The target is a DUF3304 domain-containing protein from Xanthomonas massiliensis.

Target sequence: MVDDPDLLVKHGVTITTFNYTDHAINDVVVNGVWTGRVHVYSEGGGAGGLLVPRDRNKQYRVKVEWEVGSHYDLKTNRYQRDKPQLVHHEAIIPIKFPYPKSIHFLAVHFYPDGHVEAEFTDDFAERRVPAPEDFDLGAGSRE

Starting nanobody, numbered sequentially along the chain: DVQLQASGGGSVQAGGSLRLSCVASQNVFRYGMSGWYRQVPGSQRERVALINKDFIDYAGSVEGRFTISRDNAKNSIYLQMNNLKPEDSAVYYCRANGGGSYWGQGTQVTVSS

Predicted complex (target, then binder):
Amino acid sequence: MVDDPDLLVKHGVTITTFNYTDHAINDVVVNGVWTGRVHVYSEGGGAGGLLVPRDRNKQYRVKVEWEVGSHYDLKTNRYQRDKPQLVHHEAIIPIKFPYPKSIHFLAVHFYPDGHVEAEFTDDFAERRVPAPEDFDLGAGSRE
Amino acid sequence: DVQLQASGGGSVQAGGSLRLSCVASQNVFRYGMSGWYRQVPGSQRERVALINKDFIDYAGSVEGRFTISRDNAKNSIYLQMNNLKPEDSAVYYCRANGGGSYWGQGTQVTVSS
């Protein structure tokens, strides 16, 4: 890691992801940094080193890419058995402004209607949308 | 309606070790983010360690001394604390997001000189 004077956070931020949808979300990439798959109604991420420019008074945008994976059926508490139709998505979205004083993570939130939101956080963010009551928290049947 | 139960705290001399355990009533640690936090009375709660399926993150003050781990078969996460220092004294809380936002009741760790 080179100490870049144009960076908001010296070594970059760690990406965290939040899946509020009924589909697995595959291969999440934020500004070129791959951070993996997110199980339905769960959290993922962990890739570090996302670089963000220094100026705290500017609203930055990030490019988020992902693939919509298998549908999860709450009636059976299982992913559907059909082969998933992998659909690539991308969006350029603003990072929620203003930014917190201390920043360690970029939280990326995936919503059921397909929109995506991003925010800097100091700590690992709370889920904005709780999982449905019918979701078996320990189901994990599709490892 | 997930319950988290933290245990394993106690009193030790500086340089000692303790192992904390956090057991969940449901398997919330498999896919979601979880971890350990600590708080000294009168201070803000401090993140100590985070774990999910794909990564582990430590606070700088504990890196190299503390190890977080997960055992999905037992619905548990652990914090192995080695080379303990008086400044590690705190109530330690476990946290899990797994579909919601859940906290344990805490377990006291006291490290004496």

All structures and changes in binding here are a computational model's predictions, not measurements.

The first variant is Y31R in the binder's CDR1, where the tyrosine lies against target H39 and G140 and hydrogen-bonds to the G140 backbone. Predicted affinity falls, so the starting design remains the current lead. The arginine keeps H39 but bonds to the backbone of target A139 instead, and binder V28 leaves target L137, suggesting that the loop sits less well.

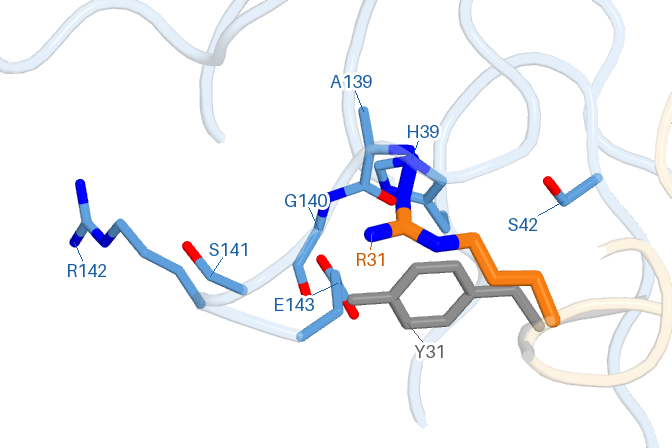
Y31R near target H39, A139 and G140, with the old side chain gray, the new one orange and target residues blue. These views use one predicted model apiece and draw its polar contacts as dashes; the text counts only contacts that most of the models share.

L50T, N97F and G98S come together. Binder L50 rests on target F105, N97 contacts target F124 and bonds to the A125 backbone, and G98 grazes target E43 and L137. Predicted affinity falls sharply. The variant cannot be placed reliably on the target, so no contacts are available to explain the loss.

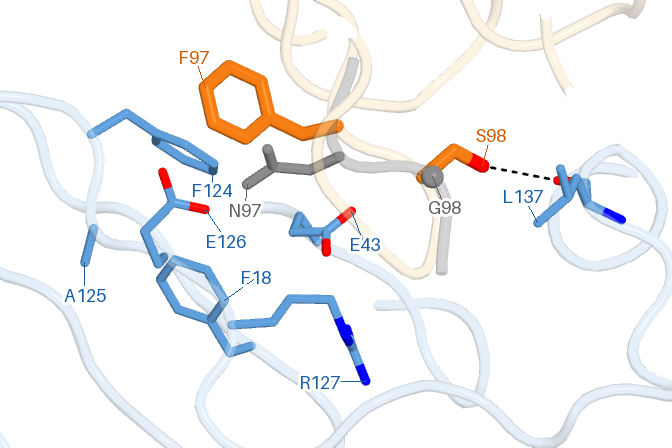
N97F and G98S with target E43, F124, A125 and L137.

N52I replaces a CDR2 asparagine that only brushes target E43, G44 and G45. Predicted affinity rises, and this becomes the current lead. The isoleucine settles against target G44 and F124. Its nonpolar contact probably outweighs what is lost elsewhere: binder F55's contact with target G45 and binder N97's bond to target A125.

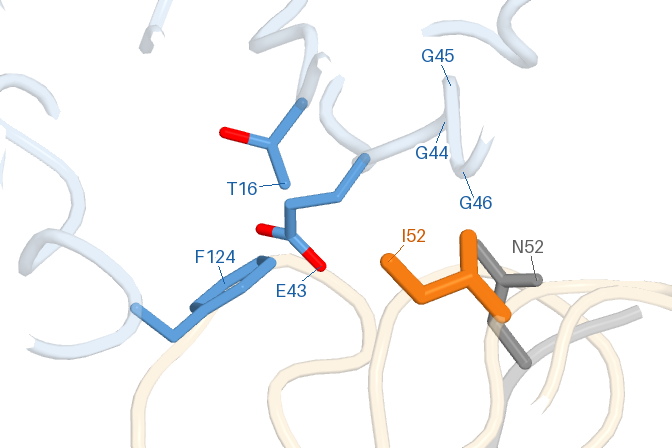
N52I beside target E43, G44, G45 and F124.

G32A adds a methyl group to a CDR1 glycine whose backbone hydrogen-bonds to target S42. The result is a fall in predicted affinity. The alanine loses that bond and only skims target E43, perhaps because a side chain here disturbs the backbone's approach.

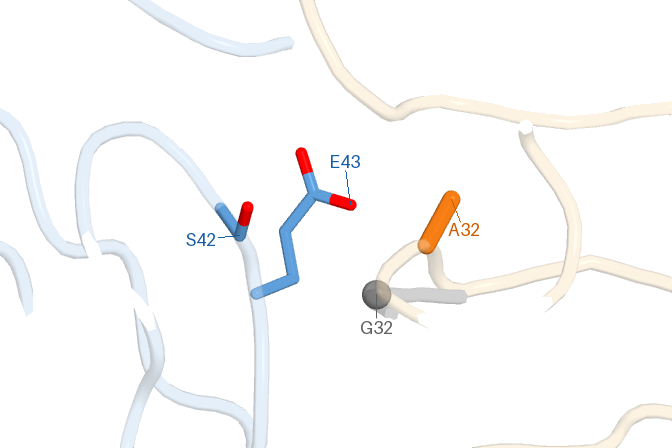
G32A next to target S42 and E43.

In CDR3, R95H, G100A and Y102W are combined. R95 forms a salt bridge with target E126, G100 lightly touches target R127, and Y102 has no lasting partner. Predicted affinity drops steeply. Neither H95 nor W102 holds a target contact, and A100 stays marginal. Binder M33 also loses its bond to target E43, and binder R47 its salt bridge to target D123. Removing the arginine beside acidic residues is a plausible cause, though it is not tested alone.

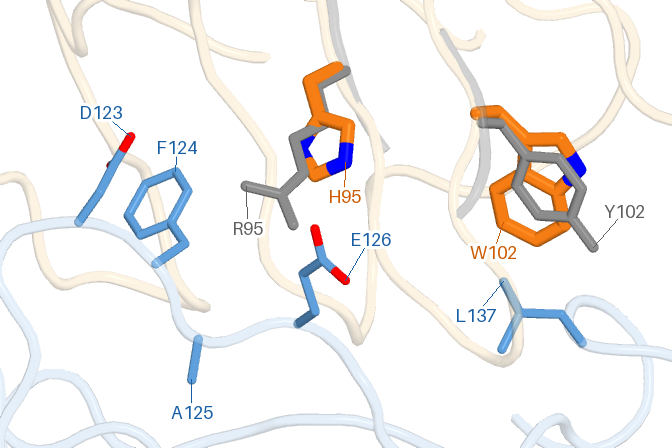
R95H and Y102W with target D123, F124 and E126.

The next variant carries R30Q, G32K and F55Y. Binder R30 leans on target S141, the G32 backbone bonds to target S42, and F55 covers target T14 and G46. A large fall in predicted affinity follows. Q30 disengages, while Y55 adds a hydrogen bond to T14. K32 pairs with target E43 but lies near the positive target R127, and binder G99 loses its backbone bond to target A131. Repulsion and loop displacement may outweigh the new bonds.

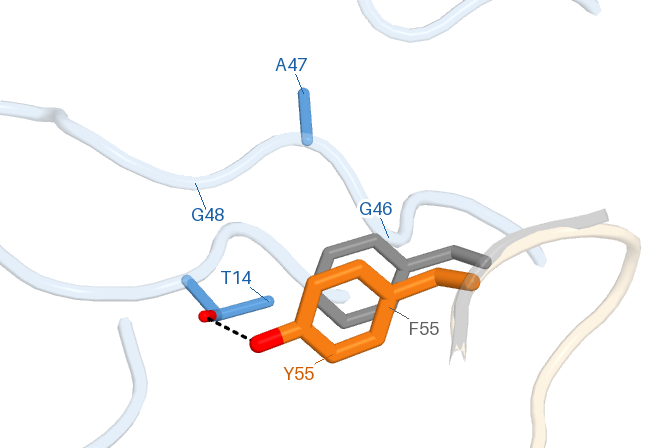
F55Y alongside target T14, G46, A47 and G48.

R95F, G98L and G99T all alter CDR3. R95 pairs with target E126, G98 grazes target Y41, E43 and L137, and the G99 backbone bonds to target R127 and A131. Predicted affinity falls far below that of the current lead. F95 meets target F124, L98 reaches target S42 and L137, and T99 contacts target A131, F135 and L137. This added packing seems a poor trade for the salt bridge and the original backbone bonds, although the substitutions cannot be judged separately.

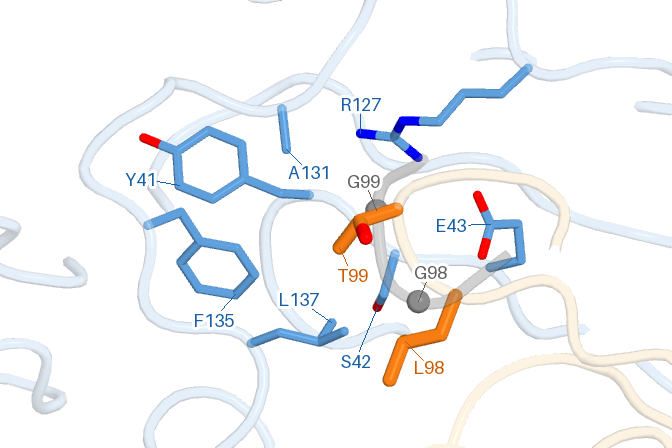
G98L and G99T among target S42, A131, F135 and L137.

R30S shortens a CDR1 side chain that rests against target S141. Predicted affinity is essentially unchanged, and the substitution is not kept. The serine makes no stable contact, which suggests that the arginine contributes little here.

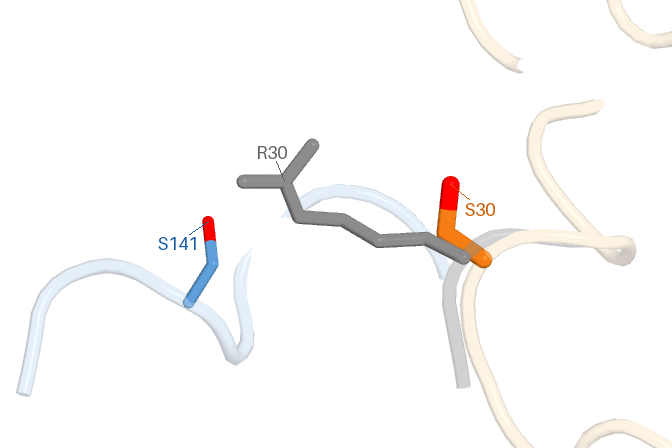
R30S with target S141.

G99M changes just the CDR3 glycine whose backbone bonds to target R127 and A131. Predicted affinity falls. The methionine lies against target A131, F135 and L137, but the backbone bonds disappear. Glycine probably permits a loop shape that is worth more than the hydrophobic contact.

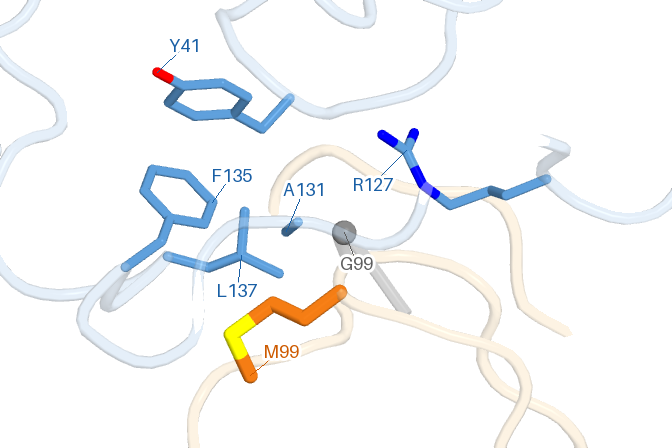
G99M near target R127, A131, F135 and L137.

Y31F, D57W and G100V span all three binder loops. Y31 contacts target H39 and S141, bonding to the latter's backbone, D57 hydrogen-bonds to target H104, and G100 brushes target R127. Together they lower predicted affinity greatly. F31 retains only H39, W57 scarcely reaches target T14, and V100 has no steady partner. The lost hydrogen bonds may be responsible, but each substitution's share is unknown.

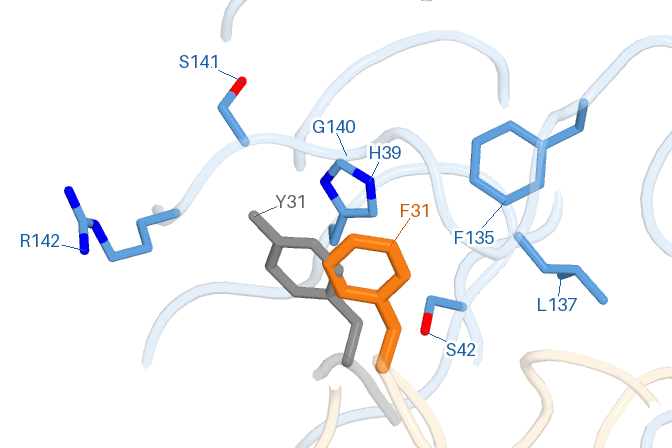
Y31F with target H39, G140 and S141.

G99L puts a branched side chain where the binder's backbone bonds to target R127 and A131. Here predicted affinity declines. The leucine touches target F135 and L137 and, like methionine, gives up those bonds, strengthening the inference that backbone geometry matters most at this position.

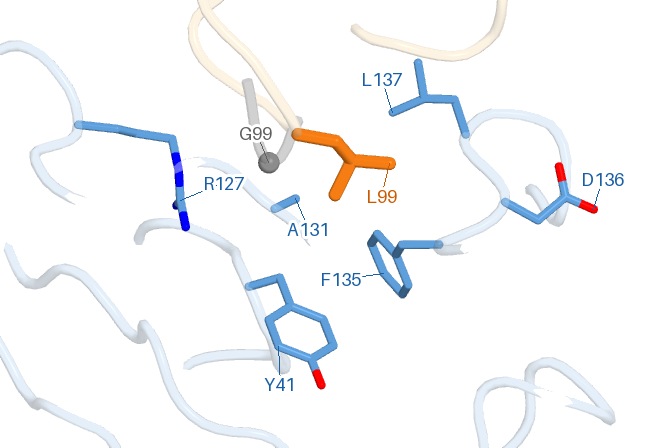
G99L amid target R127, A131, F135 and L137.

N97D gives a negative charge to a CDR3 residue lying against target E43 and F124. Predicted affinity holds about level, and the current lead keeps N97. The aspartate stays on F124 but sits near the like-charged E43. Binder G32 and G99 gain backbone bonds to target E43 and Y41, respectively, while binder M33 loses its backbone bond and R95 its salt bridge. The gains and losses may cancel.

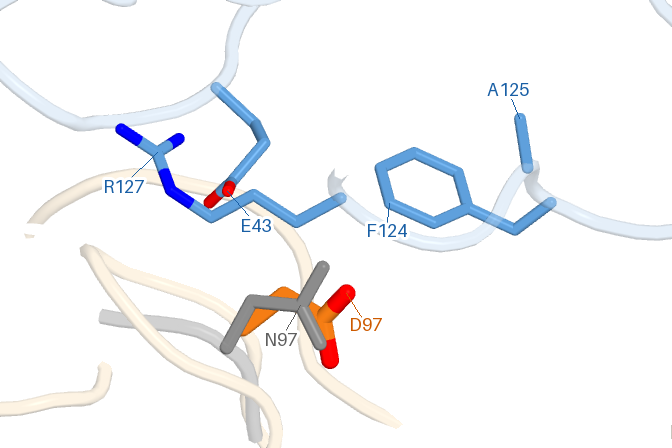
N97D beside target E43, F124 and R127.

Y31N replaces the CDR1 ring that touches target H39 and S141 and bonds to the S141 backbone. Predicted affinity rises, and Y31N joins N52I in the current lead. The asparagine keeps H39 and hydrogen-bonds to S141 and the target A139 backbone, while its own backbone pairs with that of target E43. Binder M33 gains contact with target T16, F18 and E43. A smaller polar residue likely lets the loop settle closer to the target strand.

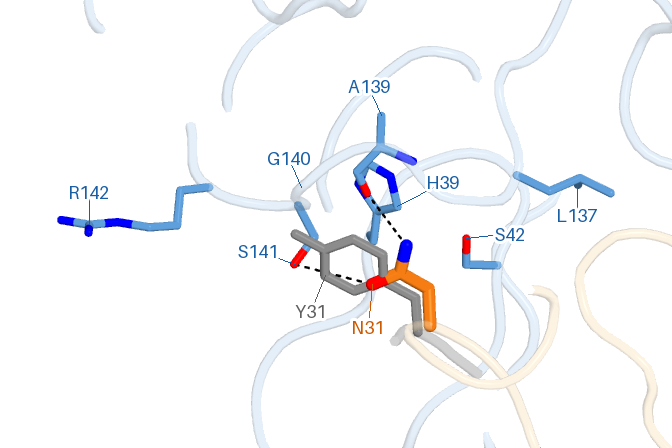
Y31N near target H39, A139 and S141.

N27D, N31D and M33N are made together in CDR1. N27 grazes target L137 and G138, N31 has the contacts just described, and M33 lies among target T16, F18, E43 and F124, its backbone bonded to E43. Predicted affinity rises, so all three enter the current lead. D27 forms a salt bridge with target R142, D31 keeps the E43 and S141 bonds, and N33 adds a hydrogen bond to E43. These polar gains may outweigh losses such as binder R47's salt bridge to target D123, but no single substitution can be credited.

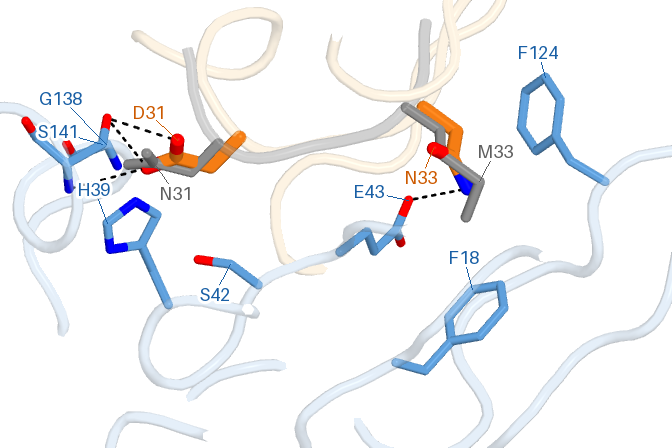
N31D and M33N with target H39, E43, F124 and S141.

G100S adds a small polar side chain to a CDR3 glycine that just reaches target R127. Predicted affinity falls markedly. The serine touches R127 just as faintly, while binder K53 leaves target G44 and binder I52 gains target G45. These small shifts do not explain so large a loss.

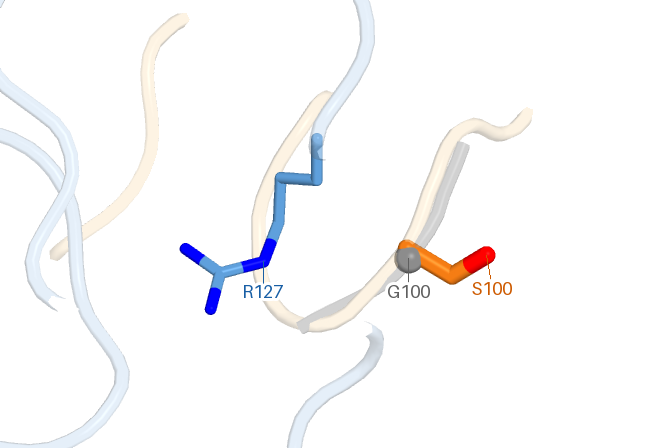
G100S next to target R127.

Another variant combines D31N, F55Y and G98Q. Binder D31 bonds to target E43 and S141, F55 rests on target T14 and G46, and G98 skims target E43 and L137. The fall in predicted affinity is large. Y55 and Q98 gain hydrogen bonds to target T14 and S42, respectively, but N31 touches only target H39, and binder D27 loses its salt bridge to target R142. Since N31 served well earlier, the combination may be displacing CDR1.

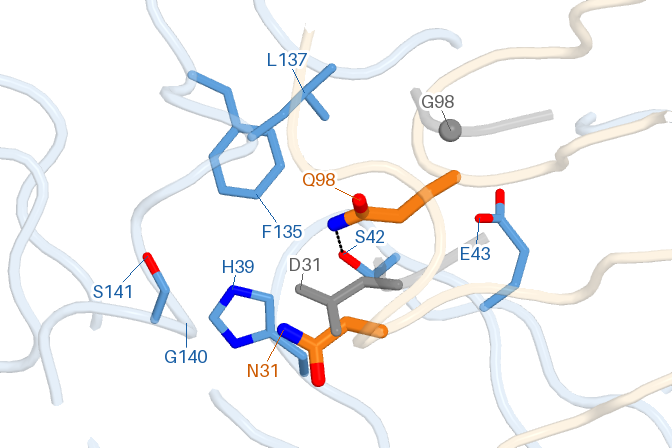
D31N and G98Q among target H39, S42, E43, L137 and S141.

The best design overall carries N27D, Y31D, M33N and N52I. Its predicted affinity is far above that of the start, and its interface is modelled with confidence.

Final sequence: DVQLQASGGGSVQAGGSLRLSCVASQDVFRDGNSGWYRQVPGSQRERVALIIKDFIDYAGSVEGRFTISRDNAKNSIYLQMNNLKPEDSAVYYCRANGGGSYWGQGTQVTVSS

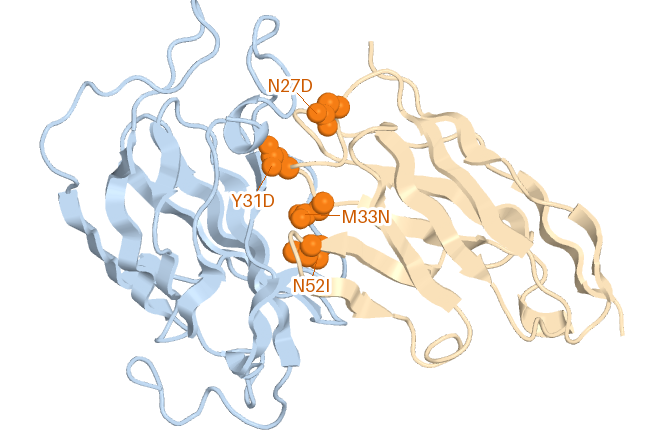
The whole final complex, with the target pale blue, the binder pale orange and side chains that differ from the start as orange spheres.

Against this target, the predictions favor a CDR1 with short polar side chains: D27 facing target R142, asparagine or aspartate at 31 bonding to target E43 and S141, and N33 engaging E43. The evidence for D27, D31 and N33 is joint, while binder position 30 tolerates serine. In CDR2 they favor a hydrophobic residue at 52, which in the final model joins binder L50 against target F105 and F124. Binder F55 covers target T14 and G46, and binder D57 bonds to target H104. The acidic target residues D122 and D123 are met by binder R47 and R95, supported by Y37, while binder N97 lies against target F124.

The predictions also favor keeping glycine at binder positions 32, 99 and 100, where every single substitution tried lowers modelled affinity. Replacing binder F55, R95 or G98 fares badly too, though only combinations were tested. Above all, they argue against adding bulk to the loops at the expense of backbone hydrogen bonds.